User: How does this starting design, an 87-residue minibinder, sit on its target, the reductase subunit of 3-ketosteroid-9-alpha-hydroxylase from Corynebacterium?

Starting design: GPPYLSIEELARRLHRALKREDYREAIRIADRMIREYPEYAEMVREIRNYAEAVIEDGEVSEEDYRIYRRALRKLRKAMWREAAAAR

Target, possibly a single domain: MKHIAVVDGVEYEFEWPADMTLLDAMLAVDIPAHYSCMEGHCGTSQLTLSGGPSHMLANEVLGKFEVAQESQVLACQAIRDGEGPYRAVYE

Predicted starting complex, target first:
């Protein structure tokens, strides 16, 4: 299943294995994703994720409203819980 | 001199304080960031203003929340640019 990432206005396709974080899936195909710590405490991998359910392994950054109402996730911590297709957008 | 803290470590502490809703701590960290890293002052001041408003009123307008959220995104993007430049 191909999913879509948008980085700096450019669309990329990627595959997202169920046991892989969103960030690792994007980096596997050299998408220029934004990140720094990869530990869920810096917030630099924040993006808008749509297309299906997901959860984060850790989150020291995003508030409940951002996650629940604005579909924000930390890409470095996001694991998909559905099949998609997902769309991941760096704003 | 005083202990060195990077902008990255201060931002981490700021995020943690905000997530825990410890707005007095968030203000203290924000004030230090503004003083020590003036290039981040505009976006950090907007975050500080939100924390202060929550303490004083217990809730804020939707517009004030949007300004705050935009400031957080600006800070996170600036932090990414700093990390990318160091790589």
């Amino acid at each position: 299943m191909k999913h879509i990432a948008v980085v700096d206005g450019v669309e990329y396709e990627f595959e997202w294995p169920a046991d892989m974080t969103l960030l690792d899936a994007m980096l596997a195909v050299d998408i220029p994703a934004h990140y720094s710590c990869m530990e869920g405490h810096c917030g630099t991998s924040q993006l808008t994720l749509s297309g299906g359910p997901s959860h984060m392994l850790a989150n020291e950054v995003l508030g409940k409203f951002e996650v629940a109402q604005e579909s924000q996730v930390l890409a470095c911590q996001a694991i998909r819980d559905g099949e998609g297709p997902y769309r991941a957008v760096y704003e | 001199g005083p202990p060195y803290l990077s902008i990255e470590e201060l931002a981490r502490r700021l995020h943690r304080a905000l997530k825990r809703e410890d707005y007095r701590e968030a203000i203290r960290i924000a004030d230090r960031m503004i003083r020590e890293y003036p290039e981040y002052a505009e976006m950090v001041r907007e975050i500080r203003n939100y924390a202060e408003a929550v303490i004083e009123d217990g809730e804020v307008s939707e517009e004030d929340y949007r300004i705050y959220r935009r400031a957080l995104r600006k800070l996170r993007k600036a932090m990414w640019r700093e990390a990318a430049a160091a790589r």

Expert: It binds through two helices in the model. On helix 1, Arg12 rests on target His41, His15 on target Val61, and Lys19 along the loop around target Glu60. On helix 4, Tyr65 meets target Phe65, Arg69 and Arg76 pair with target Glu70 and Glu66 respectively, and Trp80 lies against target His34, Tyr35 and Thr44. All structures and outcomes here are computed, not measured in an assay.

User: The first step is R12Y, replacing the arginine against target His41. Where does it stand relative to the parent, meaning the best design so far?

Expert: Behind it in predicted binding. No reliable pose emerges, so contacts cannot explain why.

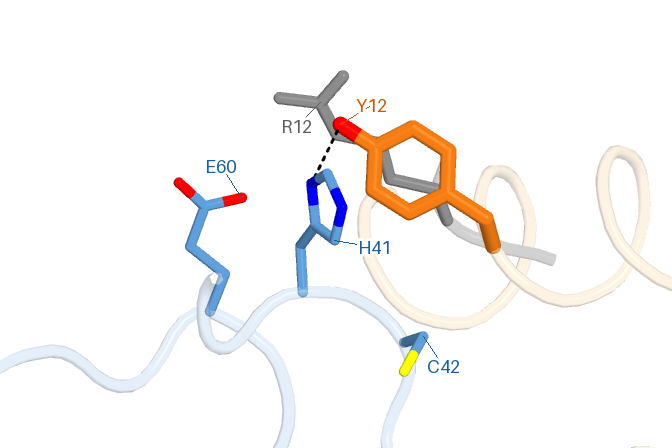
R12Y, with the old side chain in gray, the new one in orange, and target His41, Cys42 and Glu60 in blue. In every panel, a dashed line is a polar contact in that particular model; a bond that most other predictions lack is treated as absent in the text.

User: R12L changes that same arginine, while A83S replaces an alanine grazing target Ser36. Is binding preserved?

Expert: No, it is predicted to be reduced. The binder's placement is uncertain, and neither substitution can be blamed individually.

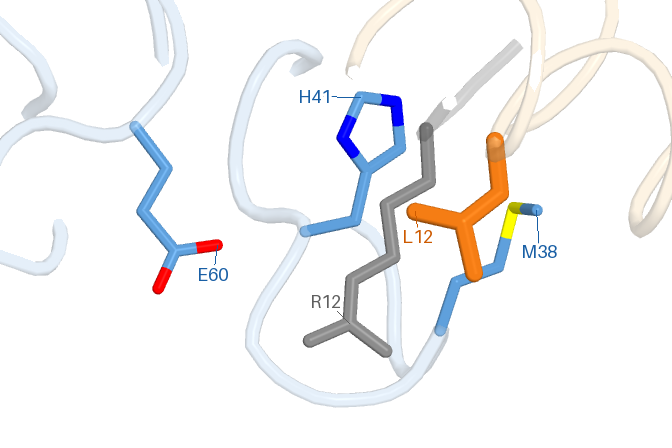
R12L beside target Met38, His41 and Glu60.

User: His15 leans on target Val61. Does the binder bind better with H15R?

Expert: Yes, better, as modelled. Arg15 keeps that contact and adds a hydrogen bond to target Gln46, probably thanks to its longer reach. Meanwhile, binder Arg76 gives up its own bond to Gln46, and binder Arg73 settles against target Glu91. H15R is carried forward.

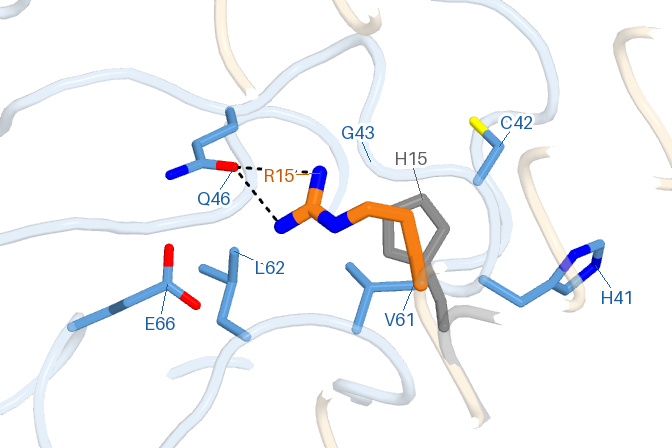
H15R among target Gln46, Val61 and Glu66.

User: Next, R12Y, beside target His41, comes with K77R, whose lysine hydrogen-bonds to the backbone of target Glu91. Is binding enhanced?

Expert: Yes, predicted binding is enhanced. Tyr12 lies against target His41, Glu60 and Val61 and hydrogen-bonds to Glu60. Arg77 retains the backbone bond and adds a salt bridge to target Asp8. Either could account for the gain, and both enter the parent.

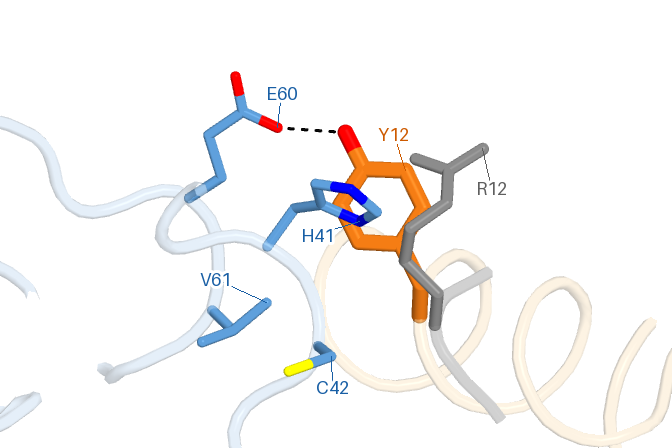
R12Y beside target His41, Glu60 and Val61.

User: Arg77 now links target Asp8 and Glu91. What does R77Y do to the strength of the complex?

Expert: It weakens it greatly in the prediction. Tyr77 rests on target His34 and makes neither link, and binder Arg76 loses hydrogen bonds to target His34 and Thr44. A neutral ring seems a poor replacement for a positive charge beside these acidic residues.

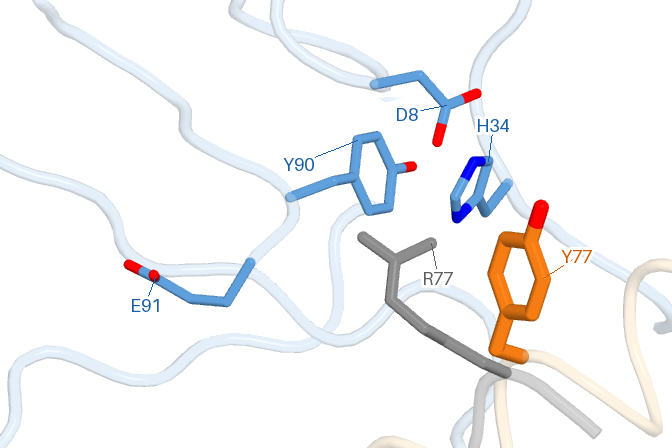
R77Y with target Asp8, His34 and Glu91.

User: Lys19 runs along target Asn59 through Leu62, and Arg87, in a binder loop, only brushes target Tyr35 and Ser36. Where does K19I with R87T stand against the parent?

Expert: Far behind in computed binding. There is no dependable pose to interpret, and the two effects cannot be separated.

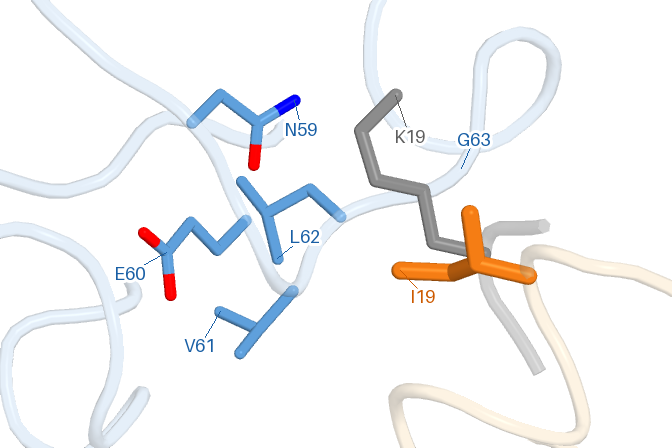
K19I along target Asn59 through Gly63.

User: Y12R removes the tyrosine touching target His41, Glu60 and Val61. Is binding preserved?

Expert: Yes, essentially preserved, by prediction. Arg12 touches target His41 and Cys42, without the bond to Glu60. This suggests that K77R supplied most of the gain when the two arrived together. The parent keeps Tyr12.

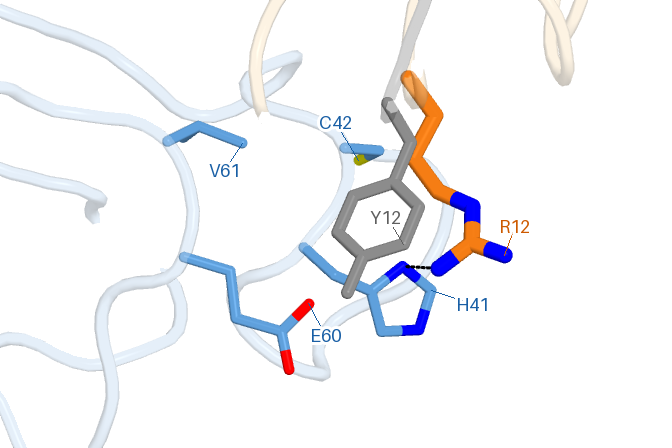
Y12R beside target His41, Cys42, Glu60 and Val61.

User: Does the binder bind better with K19A, which shortens the side chain lying along target Asn59 through Leu62?

Expert: Yes, it is expected to bind better. Ala19 touches only target Val61, so added contacts are not the explanation. Perhaps a small, helix-favoring residue fits this loop without the cost of confining a flexible lysine. K19A joins the parent.

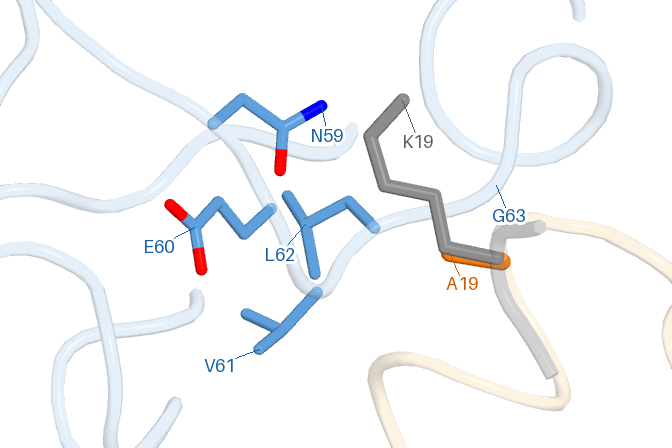
K19A facing target Asn59, Glu60, Val61 and Leu62.

User: Arg15 now hydrogen-bonds to target Gln46 and the Val61 backbone, and forms a salt bridge with target Glu66. Is binding enhanced by R15V together with Y12R, which removes the tyrosine bonded to target Glu60?

Expert: No, predicted binding is sharply diminished, with no trustworthy placement. Since Y12R was tolerated on the previous parent, suspicion falls on Val15, whose side chain cannot make those polar contacts.

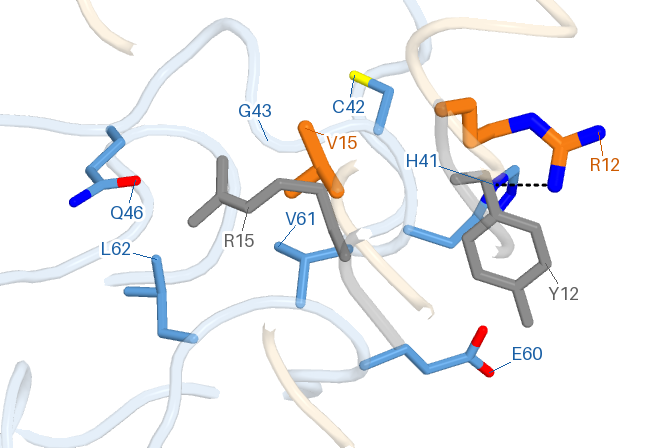
R15V and Y12R with target His41, Gln46, Glu60 and Val61.

User: Tyr65 lies against target Phe65 and Glu70, hydrogen-bonding to the latter. What does Y65L do to the complex?

Expert: It weakens the modelled complex severely. Leu65 finds no lasting contact with the target, and binder Arg15 loses its salt bridge. Leucine probably lacks both the reach and the hydroxyl needed to engage this target helix.

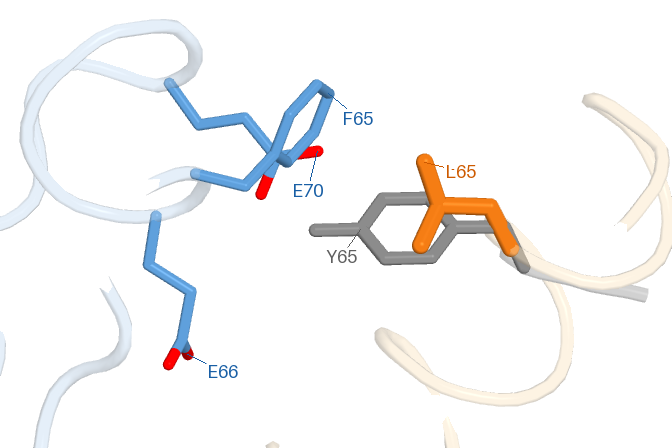
Y65L opposite target Phe65, Glu66 and Glu70.

User: Leu72 skims target Glu66, while Arg77 holds target Asp8 and Glu91. Where does L72M with R77K stand relative to the parent?

Expert: Far behind, the prediction says. Met72 makes no stable target contact, and Lys77 keeps the Glu91 backbone bond but misses Asp8. Binder Arg15 also lets go of target Glu66. Charge alone may be insufficient at position 77, although the methionine could share the blame.

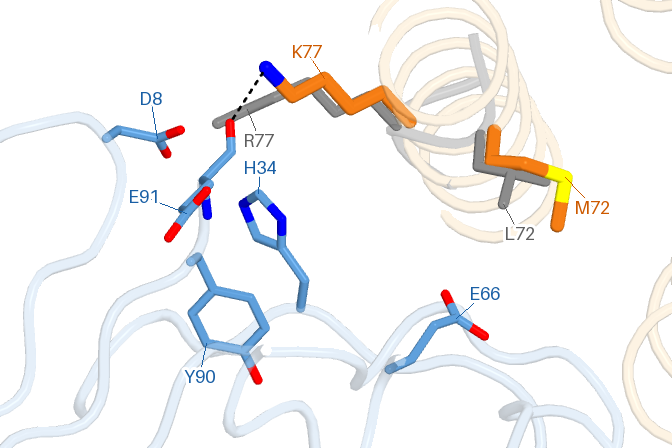
R77K and L72M with target Asp8, Glu66 and Glu91.

User: Is binding preserved when R77F alone replaces that link to target Asp8 and Glu91?

Expert: No, computed binding is reduced. Like tyrosine, Phe77 settles on target His34 and forfeits both polar contacts, supporting the idea that this site prefers arginine's charged, hydrogen-bonding tip.

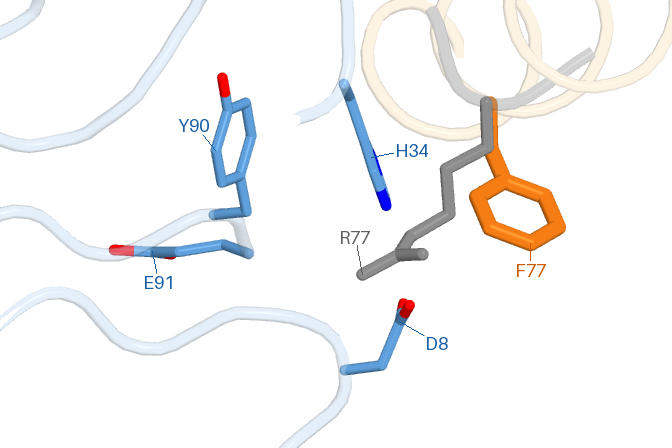
R77F near target Asp8, His34 and Glu91.

User: Does the binder bind better with R15L, replacing the arginine that joins target Gln46, Val61 and Glu66?

Expert: No, much worse, as predicted. Leu15 still touches Val61, but the hydrogen bonds and salt bridge disappear. This single substitution suggests that hydrophobic contact is not enough here.

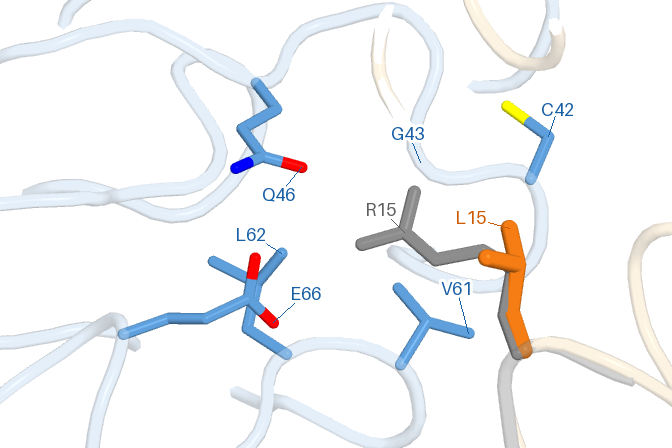
R15L among target Gln46, Val61 and Glu66.

User: Ala19 sits against target Val61, and Met79 hardly reaches target Thr44. Is binding enhanced by A19Q with M79R?

Expert: No, it is predicted to fall steeply, and the pose is unresolved. Glutamine might crowd the target loop, but M79R could equally be responsible.

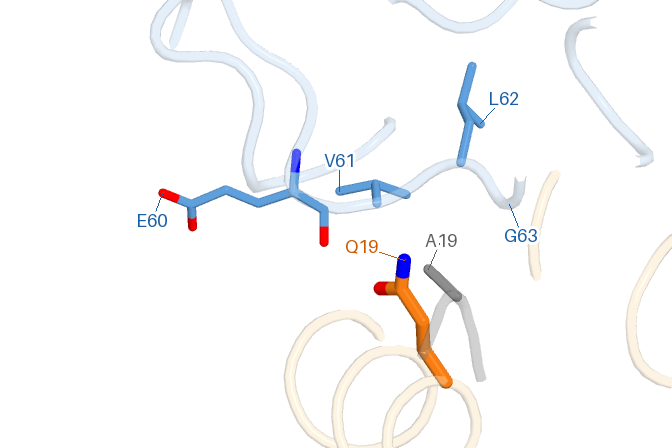
A19Q facing target Glu60, Val61 and Leu62.

User: Arg69 forms salt bridges with target Glu66 and Glu70. What does R69D do to the strength of the complex?

Expert: It greatly weakens it in the model. Asp69 puts a negative charge close to both glutamates, most likely turning attraction into repulsion.

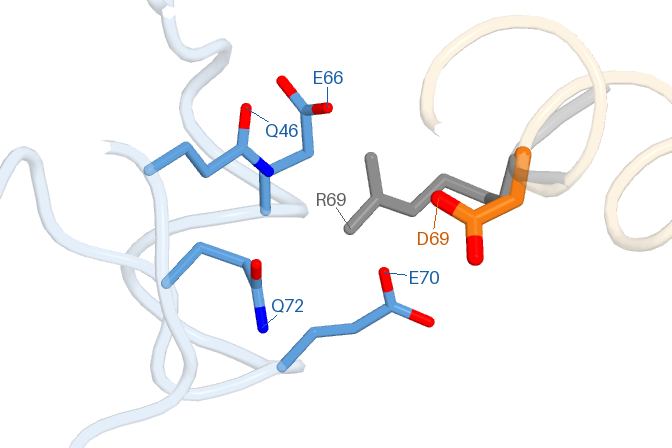
R69D opposite target Glu66 and Glu70.

User: Y12K with R15V changes the residues bonded to target Glu60 and to target Gln46, Val61 and Glu66. Where does this pair stand against the parent?

Expert: Far behind in expected binding, with no convincing pose. Losing Arg15 is a plausible cause, though the lysine's own effect is unknown.

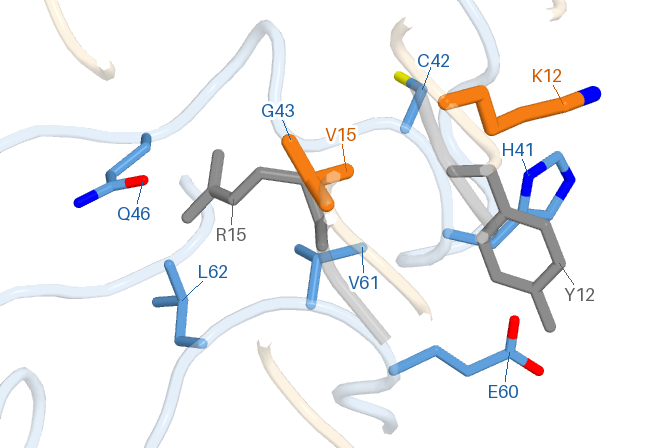
R15V and Y12K with target His41, Gln46, Glu60 and Val61.

User: Is binding preserved when Y12F and R15G replace those same two residues, with the same target partners?

Expert: No, predicted binding is greatly reduced, and the binder cannot be placed reliably. Phenylalanine lacks the hydroxyl that bonds to target Glu60, while glycine removes the arginine side chain and may loosen helix 1. Their shares of the loss are unclear.

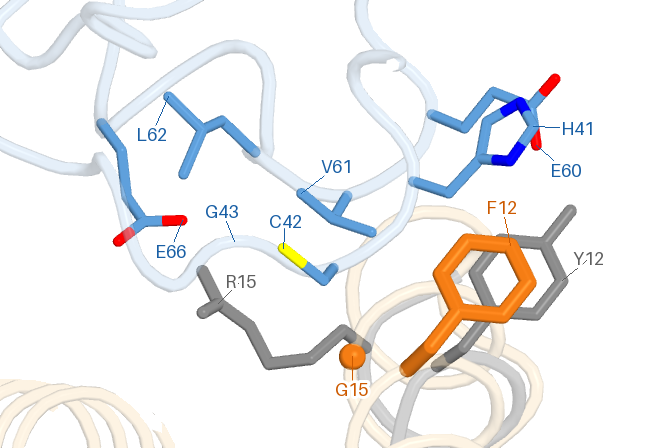
Y12F and R15G with target His41, Glu60, Val61 and Glu66.

User: Which design comes out best overall?

Expert: The one carrying R12Y, H15R, K19A and K77R. It is predicted to bind far better than the start, with a confidently modelled interface.

Its sequence: GPPYLSIEELAYRLRRALAREDYREAIRIADRMIREYPEYAEMVREIRNYAEAVIEDGEVSEEDYRIYRRALRKLRRAMWREAAAAR

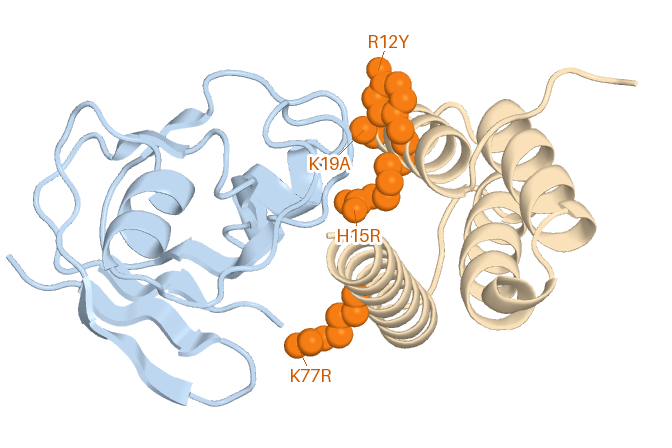
The final complex, with the target in pale blue, the binder in pale orange, and side chains that differ from the start as orange spheres.

User: What does this target want from a binder?

Expert: The predictions favor arginines facing its acidic and polar groups: Arg15 for target Gln46 and Glu66, Arg69 for target Glu66 and Glu70, and Arg77 for target Asp8 and the Glu91 backbone. They also favor tyrosine at binder position 65, against target Phe65 and Glu70, and a small alanine at 19, against target Val61. Position 12 accepts tyrosine or arginine once Arg15 and Arg77 are present, although tyrosine hurts the starting design.

Binder Arg76 and Trp80 cover target His34 and Thr44, but neither is substituted, so their importance is inferred from contacts. Several poorer variants lose the hydrogen bonds Arg76 makes there, hinting that these contacts depend on one another.

The predictions argue against aliphatic residues at binder position 15, leucine at 65, negative charge at 69 and aromatic rings at 77. Glycine at 15, isoleucine or glutamine at 19 and lysine at 77 also look risky, but each appears as a substitution only alongside another change.